# Side-chain swaps in a nanobody against a secreted protein of Puccinia striiformis

A tryptophan on a helix marks the modelled binding site on this secreted protein from the stripe rust fungus Puccinia striiformis. Around it lie short strands and a stretch rich in aspartate and phenylalanine. All structures here are computed, and each outcome reflects a prediction about the interface rather than a measured affinity.

Target sequence: MNFSSFSMMLILGLIHCGATYARFPCNNPAYPGPHQATCSRPMKPSDFDPDFPPKKRERWMKSMSIVAPAKPSGGHLTCEHVSIDGHPSEKDKCCKFPKPLEAGNHDNYFNSILATLCYNA

Starting nanobody: QVKLQESGGGLVQPGESLTLSCAVSVRLFSSYTLGWYRQAPGKQREMVASIPNGGSPTYLDSVKGRFTVSRDNTKNTVKLQMNSLKPEDTAIYYCNADPGYSSGSGGYWGQGTQVTVSS

Predicted complex (target, then binder):
């Protein structure tokens, strides 16, 4: 089976990257001021310490997200292929955090707080 | 394994300063309220300072204006700057990371660091 994997991977990668990247940077004029290109995903069970209280874990699983900075790719920022602490990013956001997220780090926020800090990219 | 490790304790004279630091290995650090508690011999543990994420610190009345709590969410640390130390500040100081807003009776605790203020 000698399917041209390199050419197919390039075509698929370019299609996904092109469509995704058109919505970064964070320059929506309805939301003035600098926003950080941010990737987010919902909580996963692996995000919790093993002895974290079970009832609080259930509540946080439903109400919290993990965020990380978008990564540079080809002169643009993207969340494509971004992994946040072992799990893929699911949403692109433009956020005005009190302190910008640092590259290589991630943080967690309640979804109600993210809604006040961010707009969808 | 979650670990809270205090440092910066020691023996000082009245009026001197110390900075306590705590390295906190919890996941989801930004969602914890961090605090410093102390226990003097024969006394119950008392809250000295508490700092929620994004909120105003709270202090024991007797340390207000002398102690300052701060947190660094990128380094997972909480610090207590203790100025104008008095003999009555002598205690074991404990770091706490509490996932709730209720008191420091829950959550994770460090092993403590001794602070002794004596002439």
């Amino acid at each position: 089976m000698n399917f041209s994997s390199f050419s197919m991977m390039l075509i698929l990668g370019l299609i996904h990257c092109g469509a995704t990247y058109a919505r970064f940077p964070c320059n929506n004029p309805a939301y003035p001021g600098p926003h950080q290109a941010t990737c987010s995903r919902p909580m996963k069970p692996s995000d919790f310490d093993p002895d974290f209280p079970p009832k609080k874990r259930e509540r946080w699983m439903k109400s919290m997200s993990i965020v990380a900075p978008a990564k540079p790719s080809g002169g643009h920022l993207t969340c494509e292929h971004v992994s946040i602490d072992g799990h893929p990013s699911e949403k692109d956001k433009c956020c005005k955090f009190p302190k910008p997220l640092e590259a290589g780090n991630h943080d967690n926020y309640f979804n109600s707080i993210l809604a006040t800090l961010c707009y969808n990219a | 394994q979650v670990k809270l490790q205090e440092s910066g304790g020691g023996l000082v004279q009245p009026g001197e300063s110390l900075t306590l630091s705590c390295a906190v290995s919890v996941r989801l650090f930004s969602s914890y309220t961090l605090g410093w508690y102390r226990q003097a011999p024969g006394k119950q543990r008392e809250m000295v300072a508490s700092i929620p994420n994004g909120g105003s610190p709270t202090y024991l009345d007797s340390v207000k204006g002398r102690f300052t709590v701060s947190r660094d969410n990128t380094k997972n640390t909480v610090k207590l700057q203790m100025n104008s130390l008095k003999p009555e500040d002598t205690a074991i100081y404990y770091c706490n990371a509490d996932p709730g807003y209720s008191s420091g009776s829950g959550g994770y605790w460090g092993q403590g660091t001794q602070v002794t203020v004596s002439s």

At the start, the binder's CDR1 loop places Arg27 against target Asp47, Phe48 and Asp49, and Leu28 among target Met43, Phe48, Trp60 and Asn108. In its CDR3 loop, Pro99 rests on target Phe52, Lys56 and Trp60, while Tyr108 hydrogen-bonds to target Asp51. Every swap is in the binder, and each variant is built from and compared with the running best.

## V26L and G54L

Together, V26L and G54L give a predicted gain. In CDR2, binder Gly54 has no lasting contact, whereas Leu54 lies against Ile113 on a target helix. Binder position 26 only grazes target Asp49 with either side chain. The new hydrophobic contact is a plausible cause, though neither swap is tested alone. Both are carried forward.

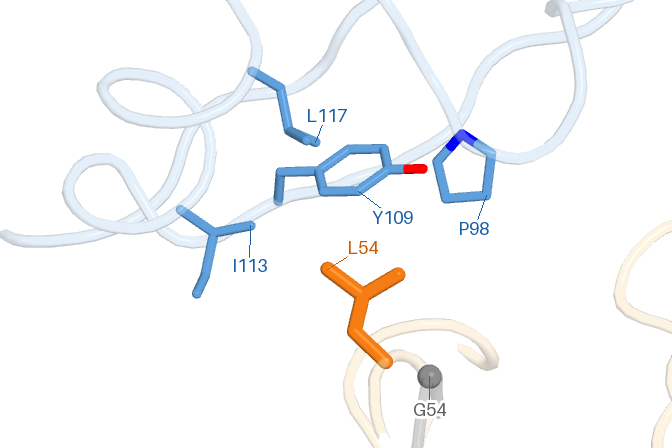
G54L near target Pro98, Tyr109, Ile113 and Leu117, with the old side chain gray, the new one orange and target residues blue. These views use one predicted model apiece and draw its polar contacts as dashes; the text follows the consensus of the predictions, so the two can differ.

## R27Q, S31R and G100N

The variant with R27Q, S31R and G100N is strongly disfavored by the calculation. It has no reliable placement, so only the old contacts offer clues. Gln27 removes the binder's positive charge beside target Asp47 and Asp49, and Arg31 may crowd target Trp60 and Met64, where a small serine sits in the running best. Asn100 replaces a glycine that brushes target Lys56.

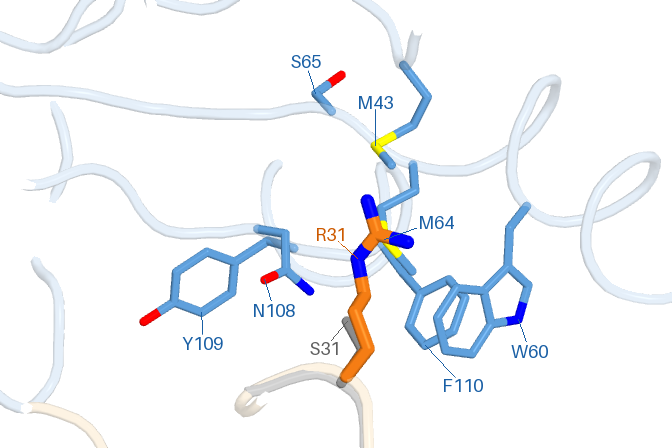
S31R, with the variant superimposed on the earlier pose, near target Met43, Trp60, Met64, Ser65, Asn108, Tyr109 and Phe110.

## L28F

L28F alone is predicted to bind worse. Binder Phe28 keeps leucine's contacts with target Met43, Trp60 and Asn108 and adds Asp47 and Ile66, but loses Phe48. Despite some new contacts nearby, binder Arg27 gives up its hydrogen bonds to target Ser46 and Asp49. The larger ring probably changes how the loop is seated.

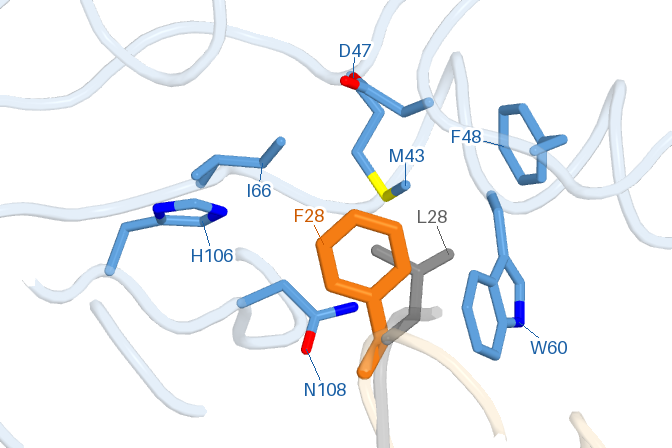
L28F among target Met43, Asp47, Phe48, Trp60, Ile66, His106 and Asn108.

## L26Y, R27S and L28Y

Combining L26Y, R27S and L28Y brings a large predicted loss, and the binding mode becomes uncertain. Binder Ser27 lacks arginine's reach and charge along the target's acidic stretch, while Tyr28 puts a bulky, polar-tipped ring where leucine meets target Met43, Phe48 and Trp60. Either could be costly, and an effect of the more peripheral binder Tyr26 cannot be excluded.

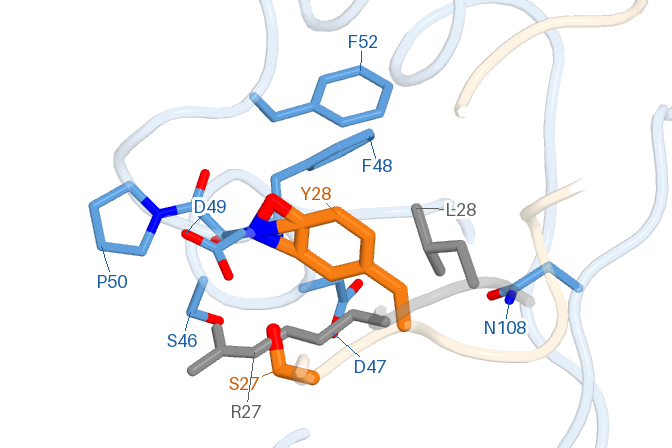
L28Y and R27S beside target Ser46, Asp47, Phe48, Asp49, Pro50, Phe52 and Asn108.

## S31G

S31G is favored by the calculation and joins the running best. Binder Ser31 contacts target Trp60 and Met64 and hydrogen-bonds to Asn108, whereas glycine only skims them. In exchange, binder Leu28 gains contact with target Asp47 and a backbone hydrogen bond to target Asn108, and binder Tyr32 reaches target Trp60. Removing the side chain may let CDR1 settle closer.

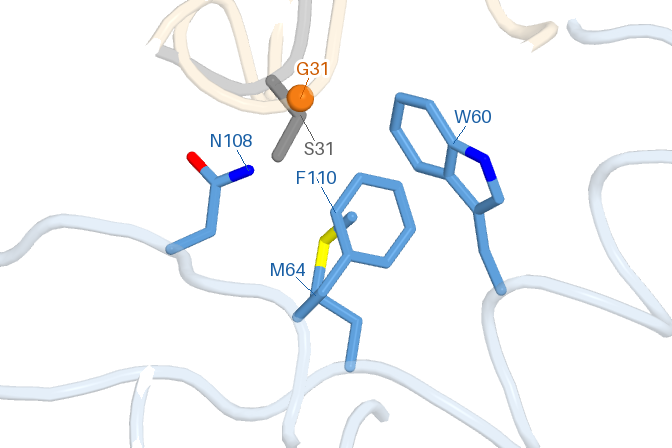
S31G facing target Trp60, Met64, Asn108 and Phe110.

## L28K and N53L

With L28K and N53L, the nanobody is predicted to bind far worse and cannot be placed with confidence. Binder Lys28 would bring a charge into the largely hydrophobic pocket of target Met43, Phe48 and Trp60, probably at a high cost in lost hydration. Binder Asn53 only brushes target Tyr109, but its swap may also contribute.

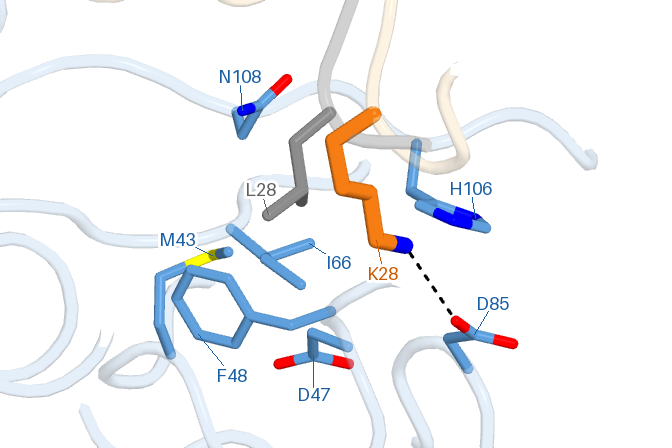
L28K among target Met43, Asp47, Phe48, Ile66, Asp85, His106 and Asn108.

## L28F, G31D and P99G

L28F, G31D and P99G produce a large predicted loss, with no dependable model of the complex. Binder Phe28 is already disfavored alone. In addition, binder Asp31 puts a charge near target Trp60 and Met64, and Gly99 removes the proline ring that rests on target Phe52, Lys56 and Trp60. Both plausibly deepen the loss.

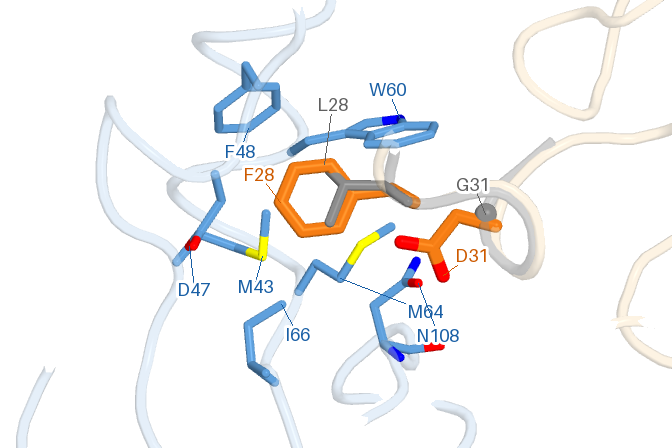
L28F and G31D, overlaid on the earlier pose, with target Met43, Asp47, Phe48, Trp60, Met64, Ile66 and Asn108.

## L26P, R27F and Y32F

The set L26P, R27F and Y32F is heavily disfavored by the calculation, leaving the pose unresolved. Binder Arg27 hydrogen-bonds to the backbone of target Ser46 and Asp47 and forms a salt bridge with target Asp85, which a phenylalanine side chain cannot do. Binder Pro26 may also constrain the loop, while Phe32 removes a hydroxyl near target Phe52 and Trp60. Their separate effects are unknown.

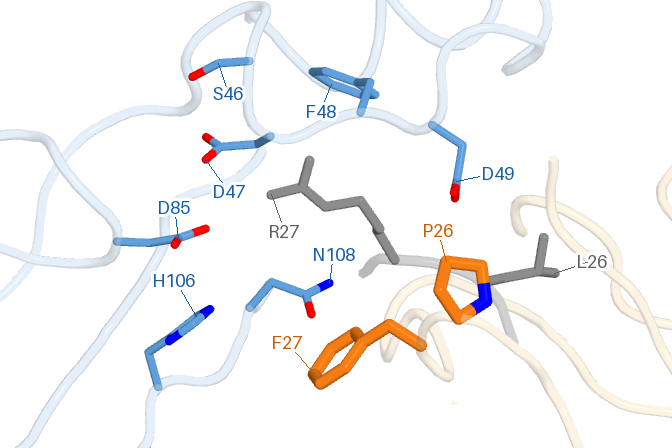
R27F and L26P, overlaid on the earlier pose, with target Ser46, Asp47, Phe48, Asp49, Asp85, His106 and Asn108.

## F29D

F29D on its own causes a large predicted loss and leaves no trustworthy pose. Binder Phe29 only grazes target Asn108, so direct contacts do not explain this. Phenylalanine here often tucks into the nanobody's own core, and aspartate may undermine that support for CDR1.

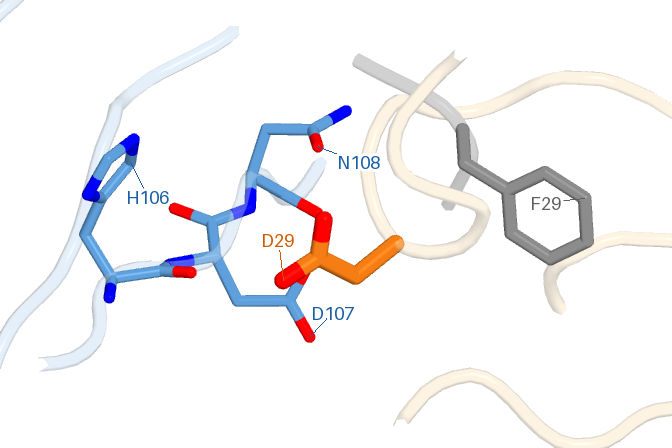
F29D, overlaid on the earlier pose, near target His106, Asp107 and Asn108.

## Y108N

Y108N is predicted to bind much worse. Binder Tyr108 lies against Asp51 in a target loop, whereas the asparagine replacing it makes no persistent contact. The shorter side chain probably cannot span the gap.

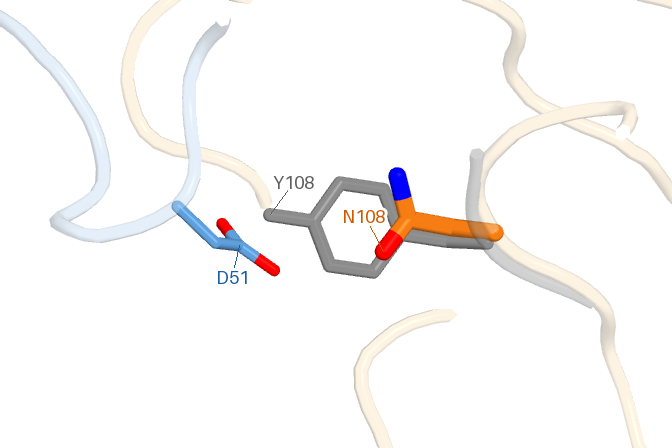
Y108N beside target Asp51, with the old binder superimposed on the new pose.

## G31S, L54G and G100P

For G31S, L54G and G100P, the predicted loss is large and the placement unreliable. The variant restores the serine facing target Trp60 and removes the leucine that meets target Ile113. Since the starting design accommodates both Ser31 and Gly54, binder Pro100 may add a problem of its own by restricting the backbone near target Lys56.

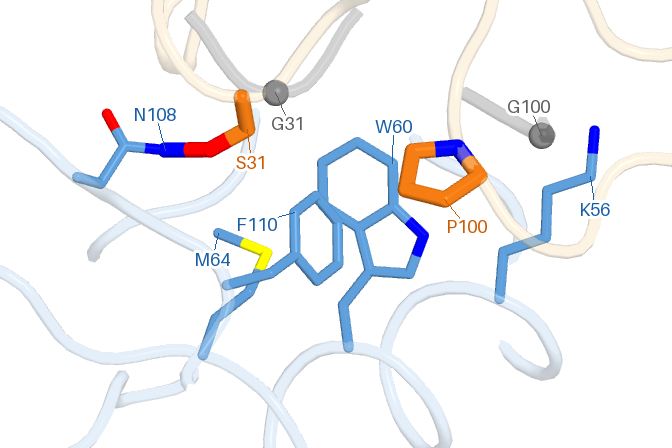
G31S and G100P near target Lys56, Trp60, Met64, Asn108 and Phe110.

## S103D

S103D yields a predicted gain and is kept. Neither side chain at this CDR3 position holds a contact with the target. However, binder Gly100 gains a backbone hydrogen bond to target Lys56, and binder Tyr101 now lies against that lysine. The effect appears indirect, perhaps through loop shape or longer-range attraction.

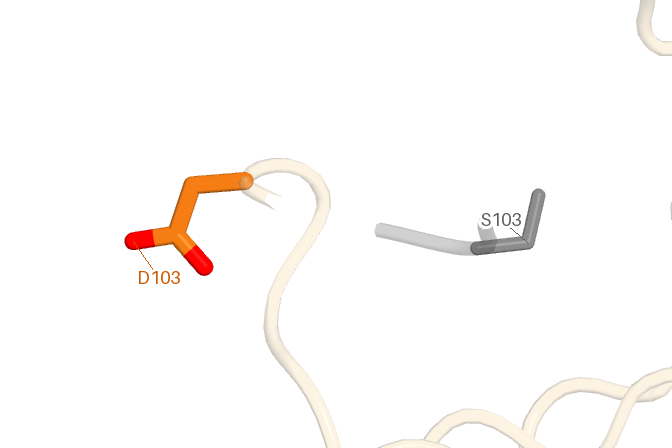
S103D, with the old binder superimposed on the new pose and no target residue near enough to draw.

## Y108M

Y108M is disfavored by the calculation. Binder Tyr108 both touches and hydrogen-bonds to target Asp51, while methionine finds no stable partner. The bond from binder Gly100 to target Lys56 also disappears. Together with Y108N, this suggests that the position benefits from tyrosine's ring and hydroxyl.

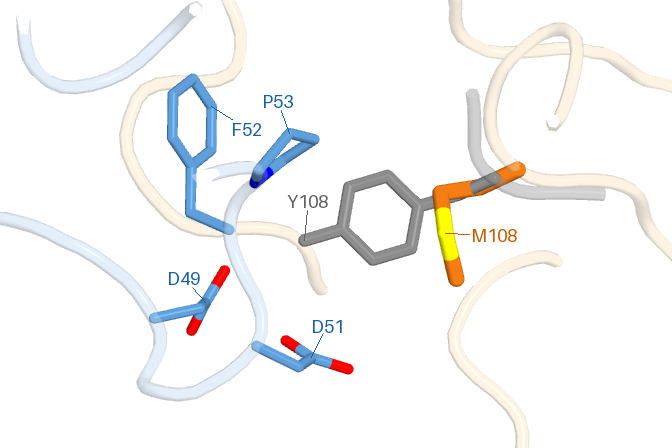
Y108M near target Asp49, Asp51, Phe52 and Pro53.

## R27K and S30R

Pairing R27K with S30R leads to a large predicted loss. Binder Arg30 turns serine's hydrogen bond with target Asp107 into a salt bridge and reaches target Tyr109, but binder Lys27 lacks arginine's salt bridge to target Asp49. The pose shifts, and binder Leu28 gains target Phe52 while losing Met43, Asp47 and its backbone bond to Asn108. The added contacts apparently fail to repay this displacement.

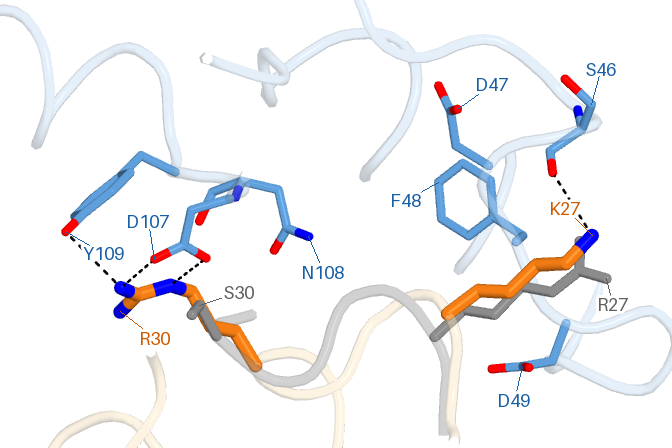
R27K and S30R with target Ser46, Asp47, Phe48, Asp49, Asp107, Asn108 and Tyr109.

## L26V, Y32F and D98N

The variant carrying L26V, Y32F and D98N is predicted to bind better and becomes the running best. The contacts do not show why. Binder Val26 still grazes target Asp49, binder Phe32 meets target Phe52 and Trp60 as tyrosine does, and binder position 98 stays without a steady partner. No single swap can take the credit.

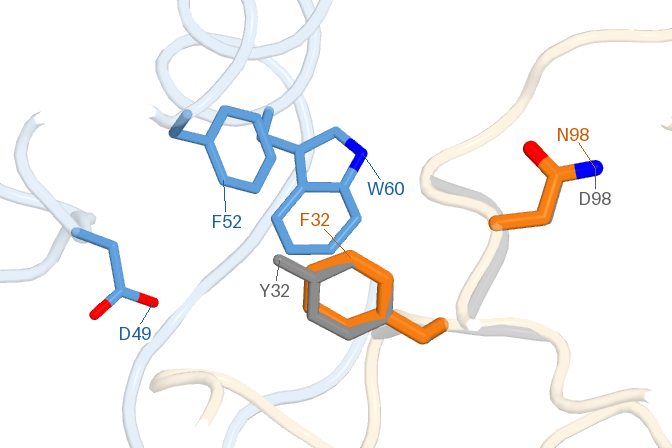
Y32F and D98N near target Asp49, Phe52 and Trp60.

## F29Y, F32Y and Y101S

F29Y, F32Y and Y101S are together strongly disfavored by the calculation, with no convincing pose. Binder Ser101 removes a ring that lies on target Pro53 and Lys56. The other swaps add hydroxyls at binder position 29, which may support the loop, and position 32, beside target Phe52 and Trp60. Any of these could contribute.

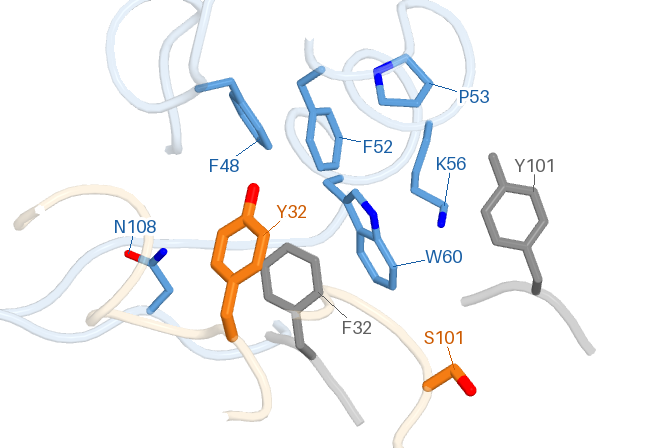
F32Y and Y101S with target Phe48, Phe52, Pro53, Lys56, Trp60 and Asn108.

## The resulting design

The overall best carries S31G, Y32F, G54L, D98N and S103D, with position 26 back at valine. It is predicted to bind far better than the start, and its interface is modelled with confidence.

Final sequence: QVKLQESGGGLVQPGESLTLSCAVSVRLFSGFTLGWYRQAPGKQREMVASIPNLGSPTYLDSVKGRFTVSRDNTKNTVKLQMNSLKPEDTAIYYCNANPGYSDGSGGYWGQGTQVTVSS

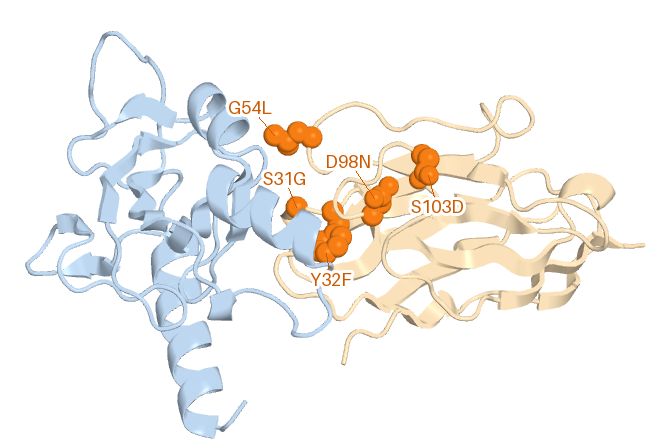
The whole final complex, with the target pale blue, the binder pale orange and side chains that differ from the start as orange spheres.

## What the target asks of a binder

The predictions favor hydrophobic cover around target Trp60, supplied by binder Leu28, an aromatic ring at 32 and Pro99, with glycine at 31 apparently leaving room. Along the target's acidic stretch they favor arginine at binder position 27 and tyrosine at 108, while binder Ser30 hydrogen-bonds to target Asp107. Binder Leu54 covers target Ile113, and binder Gly100 and Tyr101 engage target Lys56, seemingly helped by binder Asp103.

The clearest choices to avoid, each disfavored alone, are phenylalanine at binder position 28, aspartate at 29, and asparagine or methionine at 108. With less certainty, because the swaps come in groups, the predictions also argue against charge at binder positions 28 or 31, arginine at 30, and replacing Arg27, Pro99, Gly100 or Tyr101.